# Nanobody design review: Bacteroidia dihydrofolate reductase

The target is dihydrofolate reductase from Bacteroidia: MHISIIVVIDKKGGIGFSGDQLAYISGDLKRFKQLTTGHPIVMGRKTYESLPNGALPNRRNIVLTRNPQLTCNGCEMARTIEDVLDKCRKEQELFVIGGGEVYDIFMPVATRIYFTHIHHKFDDVDTWFPEIKRDDWNSVMMEGPFTDPKTNLQFSYETVERK

Starting nanobody, numbered sequentially along its chain: EVQLVESGGGLVQPGGSLRLSCAASGFTFSGATMSWVRQAPGKGLEWVATIFRGVDATDYVDSVKGRFTISRDNAKKSLYLQMNSLRAEDTAVYYCAKDRQTLPMVYIAYRGQGTLVTVSS

The two are predicted to dock like this:
């Protein structure tokens, strides 16, 4: 099973501010759906609570939290990374979709990262992606640079796999 | 708590101009993507314009391009909509809105009470 992190990241490793992603990229929703549909996704409580319509359709939603009072419609609750991995033991790929604490928890076991690299440094950032040792990872796909037609932000896609 | 208070609406003749304002509080204004939406009598909400966080970029619905300008003043925590060359079809209640972006999903999470714009001879 691949344990895959999917993340949008700026030039300084920033991923969020006040619960929002840093950048709007018009095509990113389509790419996110293409990668994750038919696969389980795991997220933290804050990410789940910020979804406008709750659990994402056409994929198994897992919420990782130690809070016993959290309930969700259309999702599965897990308290530990071991719970998540056990729930997914028959799956081909598990997607780790955030936030920052969940990225930290899964980084030691992640086998793949799908980056969207935003070629911009945002001033307002309060959440960062964990540092990685690039020597431990192979870059297996690069696409771009592209320019978003609405924001004029440049961005690229990169997939890395653990050696 | 997020608060958005719109002002600047009124009665105006076709071809006229108005400037709408929105006073914002309860969040870091400079870090937010902000929008204007409107609701014409008997119709649903229509998105009008967006100003994106952290970049020098704006977007507009086609029917207002070239006539409306969205802007912001981060120091005053204020959002503006300059409306020129107004038409009867611009008659609506205009709402200031704070967007959210969770994952790749963008949606309007908060809006104010609105300000009425009437374009009539």
């Amino acid at each position: 099973m691949h344990i895959s992190i999917i993340v949008v990241i700026d030039k300084k490793g920033g991923i969020g501010f006040s619960g929002d992603q840093l950048a709007y990229i018009s095509g990113d929703l389509k790419r996110f759906k293409q990668l994750t549909t038919g696969h389980p996704i795991v997220m933290g409580r804050k990410t789940y609570e910020s979804l406008p319509n709750g659990a994402l359709p056409n994929r198994r939603n897992i919420v990782l939290t130690r809070n016993p009072q959290l309930t969700c419609n259309g999702c599965e609750m897990a308290r530990t990374i071991e719970d998540v991995l056990d729930k997914c033991r028959k799956e081909q790929e598990l997607f780790v979709i955030g936030g920052g604490e969940v990225y930290d928890i899964f980084m030691p076991v992640a086998t793949r990262i799908y980056f969207t690299h935003i070629h911009h440094k945002f001033d307002d950032v309060d959440t960062w992606f964990p540092e990685i040792k690039r020597d431990d990872w192979n870059s297996v796909m690069m696409e771009g640079p592209f320019t978003d037609p609405k924001t004029n932000l440049q961005f690229s896609y990169e997939t890395v796999e653990r050696k | 708590e997020v608060q958005l208070v719109e002002s600047g609406g009124g009665l105006v003749q076709p071809g006229g101009s108005l400037r709408l304002s929105c006073a914002a509080s309860g969040f870091t204004f400079s870090g937010a993507t902000m929008s204007w939406v409107r609701q014409a009598p008997g119709k649903g909400l229509e998105w009008v314009a967006t100003i994106f966080r952290g970049v020098d970029a704006t977007d507009y619905v086609d029917s207002v391009k070239g006539r409306f300008t969205i802007s912001r003043d981060n120091a005053k925590k204020s959002l503006y909509l300059q409306m020129n060359s107004l038409r009867a079809e611009d008659t609506a209640v205009y709402y200031c809105a704070k967007d959210r972006q969770t994952l790749p999903m963008v949606y309007i999470a908060y809006r104010g009470q609105g300000t009425l714009v009437t374009v009539s001879s």

All structures and binding effects here are computed, and would need experiments to confirm them.

## CDR3 and CDR2 around target Y24

The first candidate is Q101→I + V106→I, both in CDR3. Binder Q101 hydrogen-bonds through its backbone to target D20 and Q21, and through its side chain to the target A23 backbone, while V106 rests on target Y24. Computed binding goes up sharply, making this the parent sequence. I101 keeps the backbone bonds and packs against target Q21, A23 and Y24, and I106 stays on Y24. Better nonpolar coverage probably helps, though neither edit is tested alone.

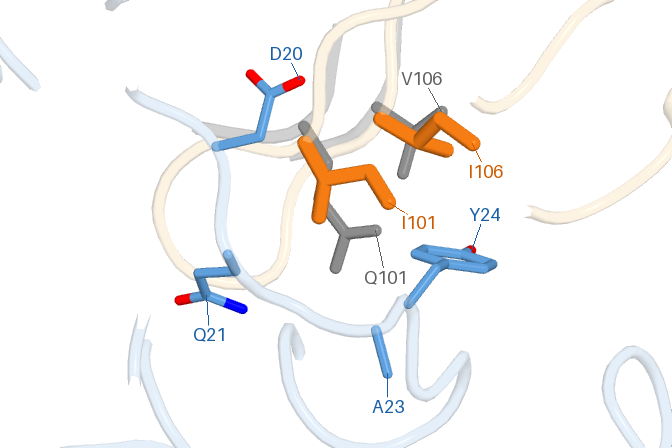
Q101→I + V106→I beside target D20, Q21, A23 and Y24, with old side chains gray, new ones orange and target residues blue. In every panel, a dashed line is a polar contact in that particular model; the description keeps to bonds found in a majority of the models.

V55→A + M105→I shortens a CDR2 contact with target H120 and L153 and replaces the methionine lying against target L29 and P52. The predicted loss is large. The binder cannot be placed reliably, so lost packing and a poor fit for branched isoleucine are only conjectures.

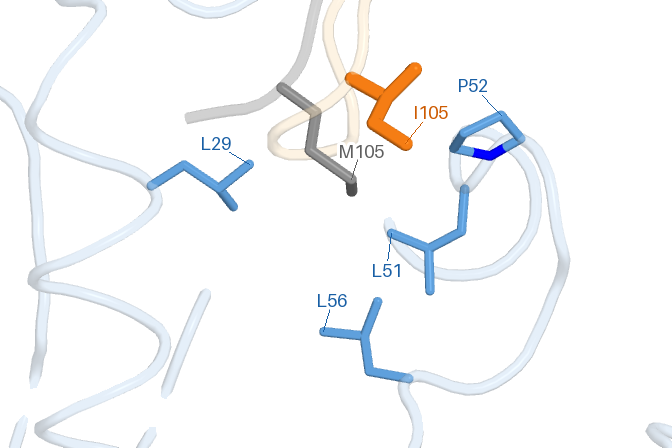
M105→I near target L29, L51, P52 and L56.

P104→F + I106→V replaces the proline touching target D28, L29 and F32 and restores valine at target Y24. Predicted binding is essentially unchanged, and the parent sequence stays. F104 additionally reaches target V8 and Q21, with a backbone hydrogen bond to the latter. Either these contacts add little or the smaller valine offsets them.

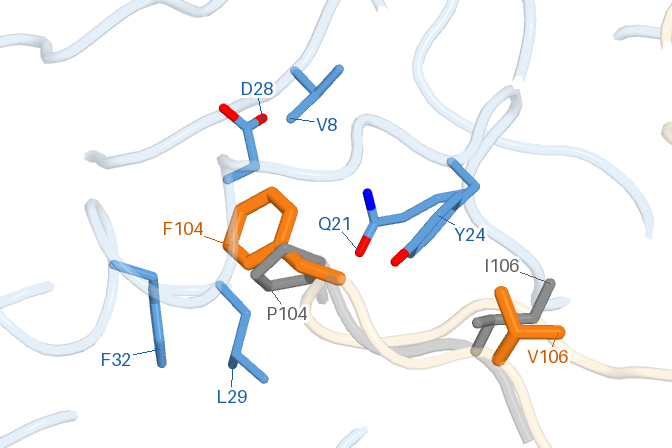
P104→F + I106→V among target V8, Q21, Y24, D28, L29 and F32.

In D99→I + I101→A, the old aspartate only grazes target D20, whereas the isoleucine covers target Q21, A23 and Y24. Computed binding goes down steeply. I99 remains marginal, and A101 keeps its backbone bonds but loses the packing. Binder residues 100, 102 and 103 also lose contacts, suggesting that I101 helps seat the loop.

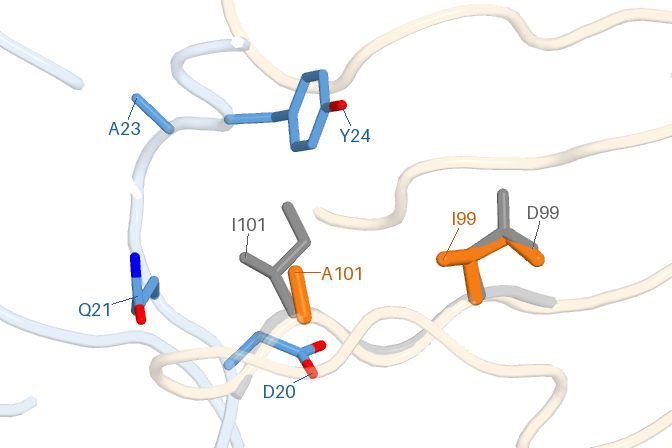
D99→I + I101→A beside target D20, Q21, A23 and Y24.

I101→N + I106→L changes both isoleucines that meet target Y24. The calculation strongly disfavors the pair and settles on no dependable arrangement. Polar asparagine may suit this patch poorly, or leucine's different branching may spoil the fit.

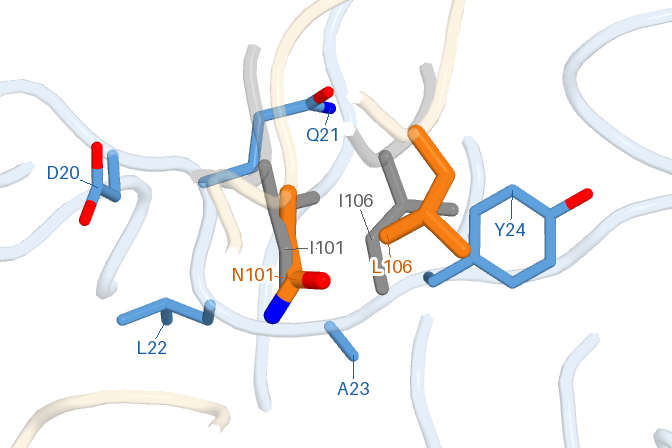
I101→N + I106→L along target residues D20 to Y24.

V55→Y + I106→W puts aromatic rings where smaller side chains touch target H120 and L153, and target Y24, respectively. Predicted binding is greatly reduced. Crowding is plausible, but the modelled complex is too uncertain to show it.

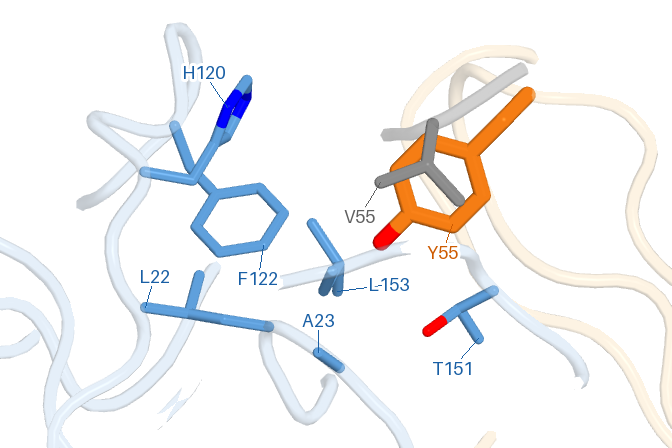
V55→Y near target H120, F122, T151 and L153.

## The CDR3 tip and neighboring polar contacts

T58→S + P104→T alters a residue at the fringe of target K150 and the proline against target D28, L29 and F32. The pair is predicted to improve binding and is carried forward. S58 remains peripheral. T104 gives up target F32 but hydrogen-bonds to the target L29 backbone and, through its own backbone, to target Q21. Removing proline frees a backbone NH, which may contribute to the gain.

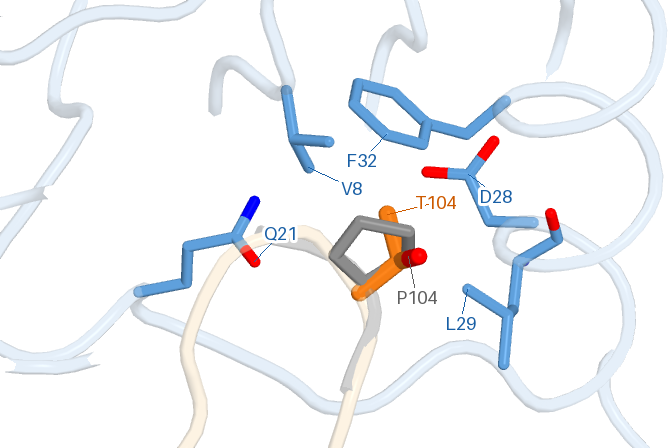
P104→T among target V8, Q21, D28, L29 and F32.

R100→N + I101→G replaces an arginine that forms a salt bridge with target D20 and contacts G19 and S50, along with the isoleucine on target Q21, A23 and Y24. A large predicted loss follows, with no trustworthy placement. Losing charge pairing and packing together may leave the loop poorly anchored.

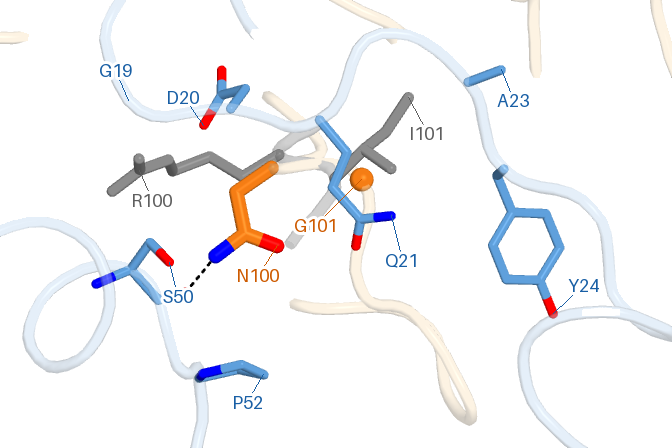
R100→N + I101→G near target G19, D20, Q21, A23, Y24 and S50.

T28→L + L103→T changes a CDR1 contact with target F17 and a leucine nestled among target T47, L51 and I97. Computed binding falls markedly. Binder L28 adds target D124, but T103 touches only target F32, and hydrogen bonds to target Q21 and S50 disappear. Threonine is probably too short and polar for this largely hydrophobic pocket.

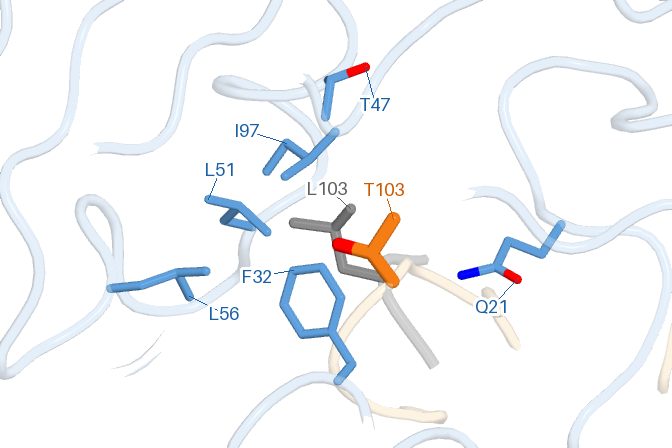
L103→T among target Q21, F32, T47, L51, L56 and I97.

T104→P + I106→T replaces the threonine bonded to target Q21 and L29 and the isoleucine on target Y24. This candidate is strongly disfavored. Proline regains target F32 but forfeits those bonds, while T106 still meets Y24. Binder F52, R100 and M105 also lose packing, so the cost may spread beyond the edited sites.

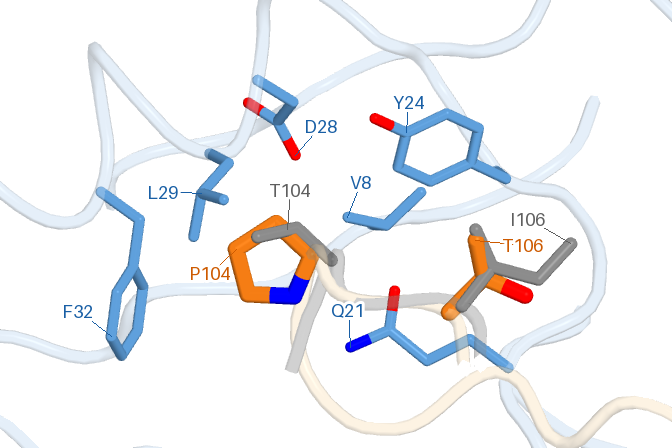
T104→P + I106→T beside target Q21, Y24, D28, L29 and F32.

R53→Y + G54→Y edits CDR2, where arginine hydrogen-bonds to the backbones of target L22 and D124, and the glycine backbone bonds to target H120. The edits are predicted to impair binding severely. No reliable structure emerges, but two bulky rings could well disrupt this close polar fit.

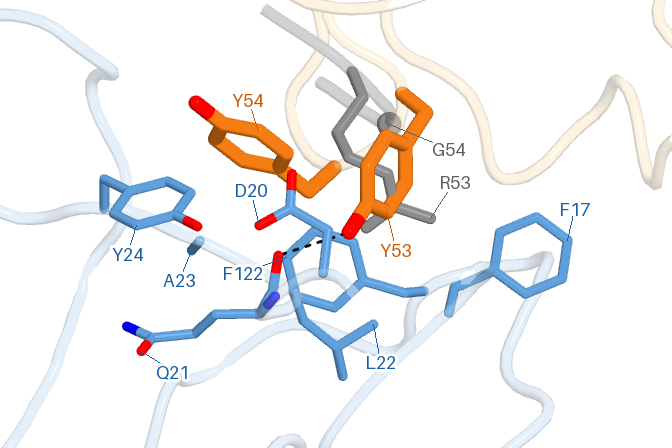
R53→Y + G54→Y near target F17, L22, Y24 and F122.

T104→G + I108→V removes the side chain touching target D28 and L29 and trims one with no lasting target contact. Computed binding goes up, and both edits enter the parent sequence. G104 retains only the backbone bond to target Q21. Binder L103 trades target T47 for F32, and R100 loses some contacts. Glycine may let the tip settle more comfortably, but the contacts alone do not explain the gain.

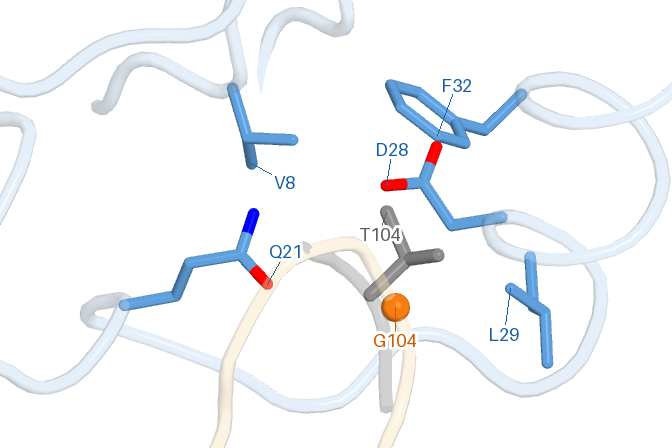
T104→G among target V8, Q21, D28, L29 and F32.

## The flanks at target T151 and P52

F52→S + A57→G shrinks two CDR2 residues that touch target T151, with the phenylalanine also meeting target Y24 and K150. Predicted binding is reduced. Both replacements merely brush the target, and binder G54 loses its bond to target H120. The missing aromatic surface is a likely contributor.

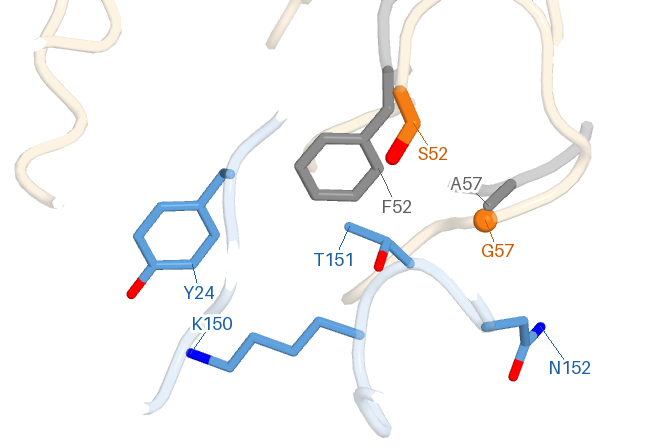
F52→S + A57→G beside target Y24, K150, T151 and N152.

R53→K + Y107→D exchanges the arginine bonded to target L22 and D124, and a tyrosine that bonds to the target S50 backbone and leans on P52. The result is a large predicted loss. Neither new residue holds a stable contact. Lysine keeps the charge but may be unable to reproduce arginine's spread of hydrogen bonds, while aspartate lacks tyrosine's ring and reach.

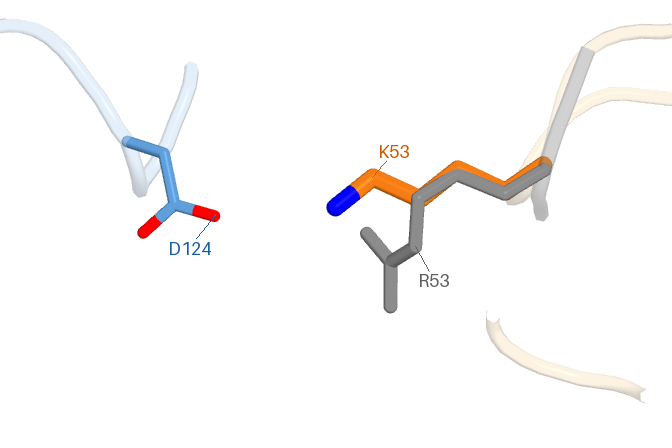
R53→K with target D124.

G104→P + M105→E changes the glycine bonded to target Q21 and the methionine against target L29 and P52. Computed binding drops sharply, and the binder's position becomes uncertain. Proline cannot donate a backbone hydrogen bond, and glutamate would bring charge to a nonpolar patch, so either could be responsible.

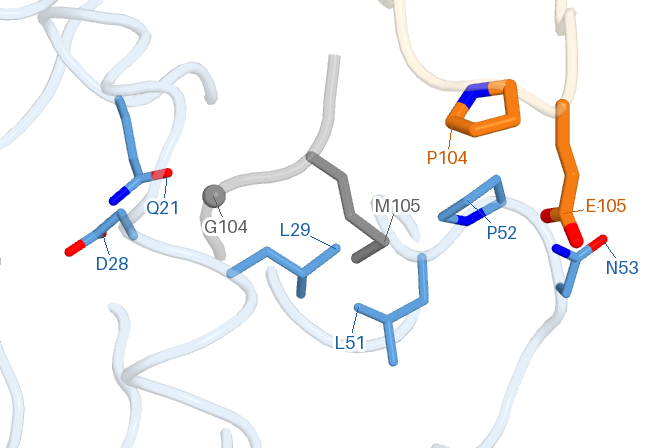
G104→P + M105→E near target Q21, D28, L29 and P52.

G104→L + Y107→A enlarges the residue bonded to target Q21 and shortens the one on target S50 and P52. The calculation disfavors this candidate. L104 keeps its backbone bond and adds packing with target V8, D28, L29 and F32. A107 still touches target P52, but both it and binder T102 lack the earlier hydrogen bonds to S50, which may outweigh the added packing.

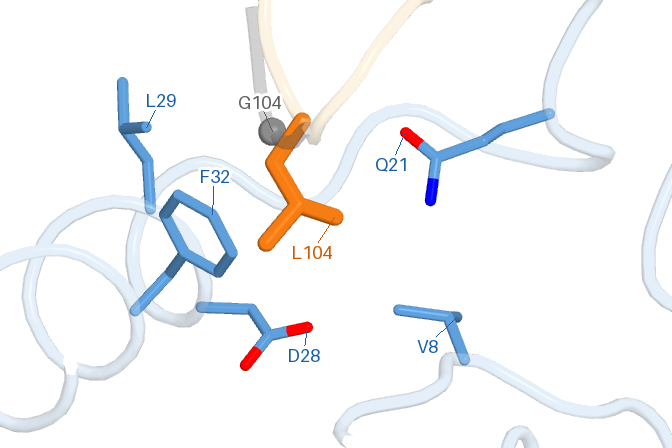
G104→L among target V8, Q21, D28, L29 and F32.

## The whole interface

The best design carries T58→S + Q101→I + P104→G + V106→I + I108→V. Its interface is confidently modelled, and its predicted binding is far better than that of the starting nanobody.

Its sequence is: EVQLVESGGGLVQPGGSLRLSCAASGFTFSGATMSWVRQAPGKGLEWVATIFRGVDASDYVDSVKGRFTISRDNAKKSLYLQMNSLRAEDTAVYYCAKDRITLGMIYVAYRGQGTLVTVSS

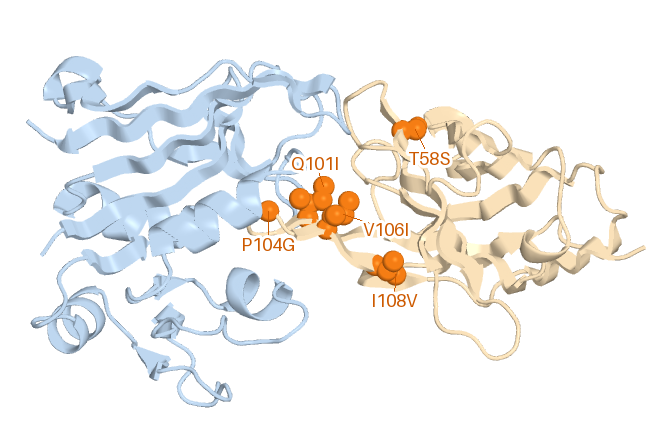
The final complex, with the target pale blue, the binder pale orange and side chains that differ from the start as orange spheres.

Because the edits come in pairs, preferences at single positions are inferences. The predictions favor a CDR3 that hydrogen-bonds through its backbone to target D20 and Q21 and surrounds those bonds with medium-sized hydrophobic side chains. Binder I101 and I106 cover target Y24, L103 sits among target F32, L51 and I97, and M105 meets target L29 and P52. At binder position 104, candidates bringing in threonine or glycine are favored, while those with bulky residues add contacts without a net gain.

Around this core, the predictions favor keeping arginine at binder position 100 for target D20 and at 53 for the target L22 and D124 backbones. They also favor aromatic binder residues F52 and Y107 on the flanks, and compact G54 and V55 near target H120. They argue against shrinking the hydrophobic anchors or making them polar, restoring proline at binder position 104, and introducing large rings at 53, 54, 55 or 106.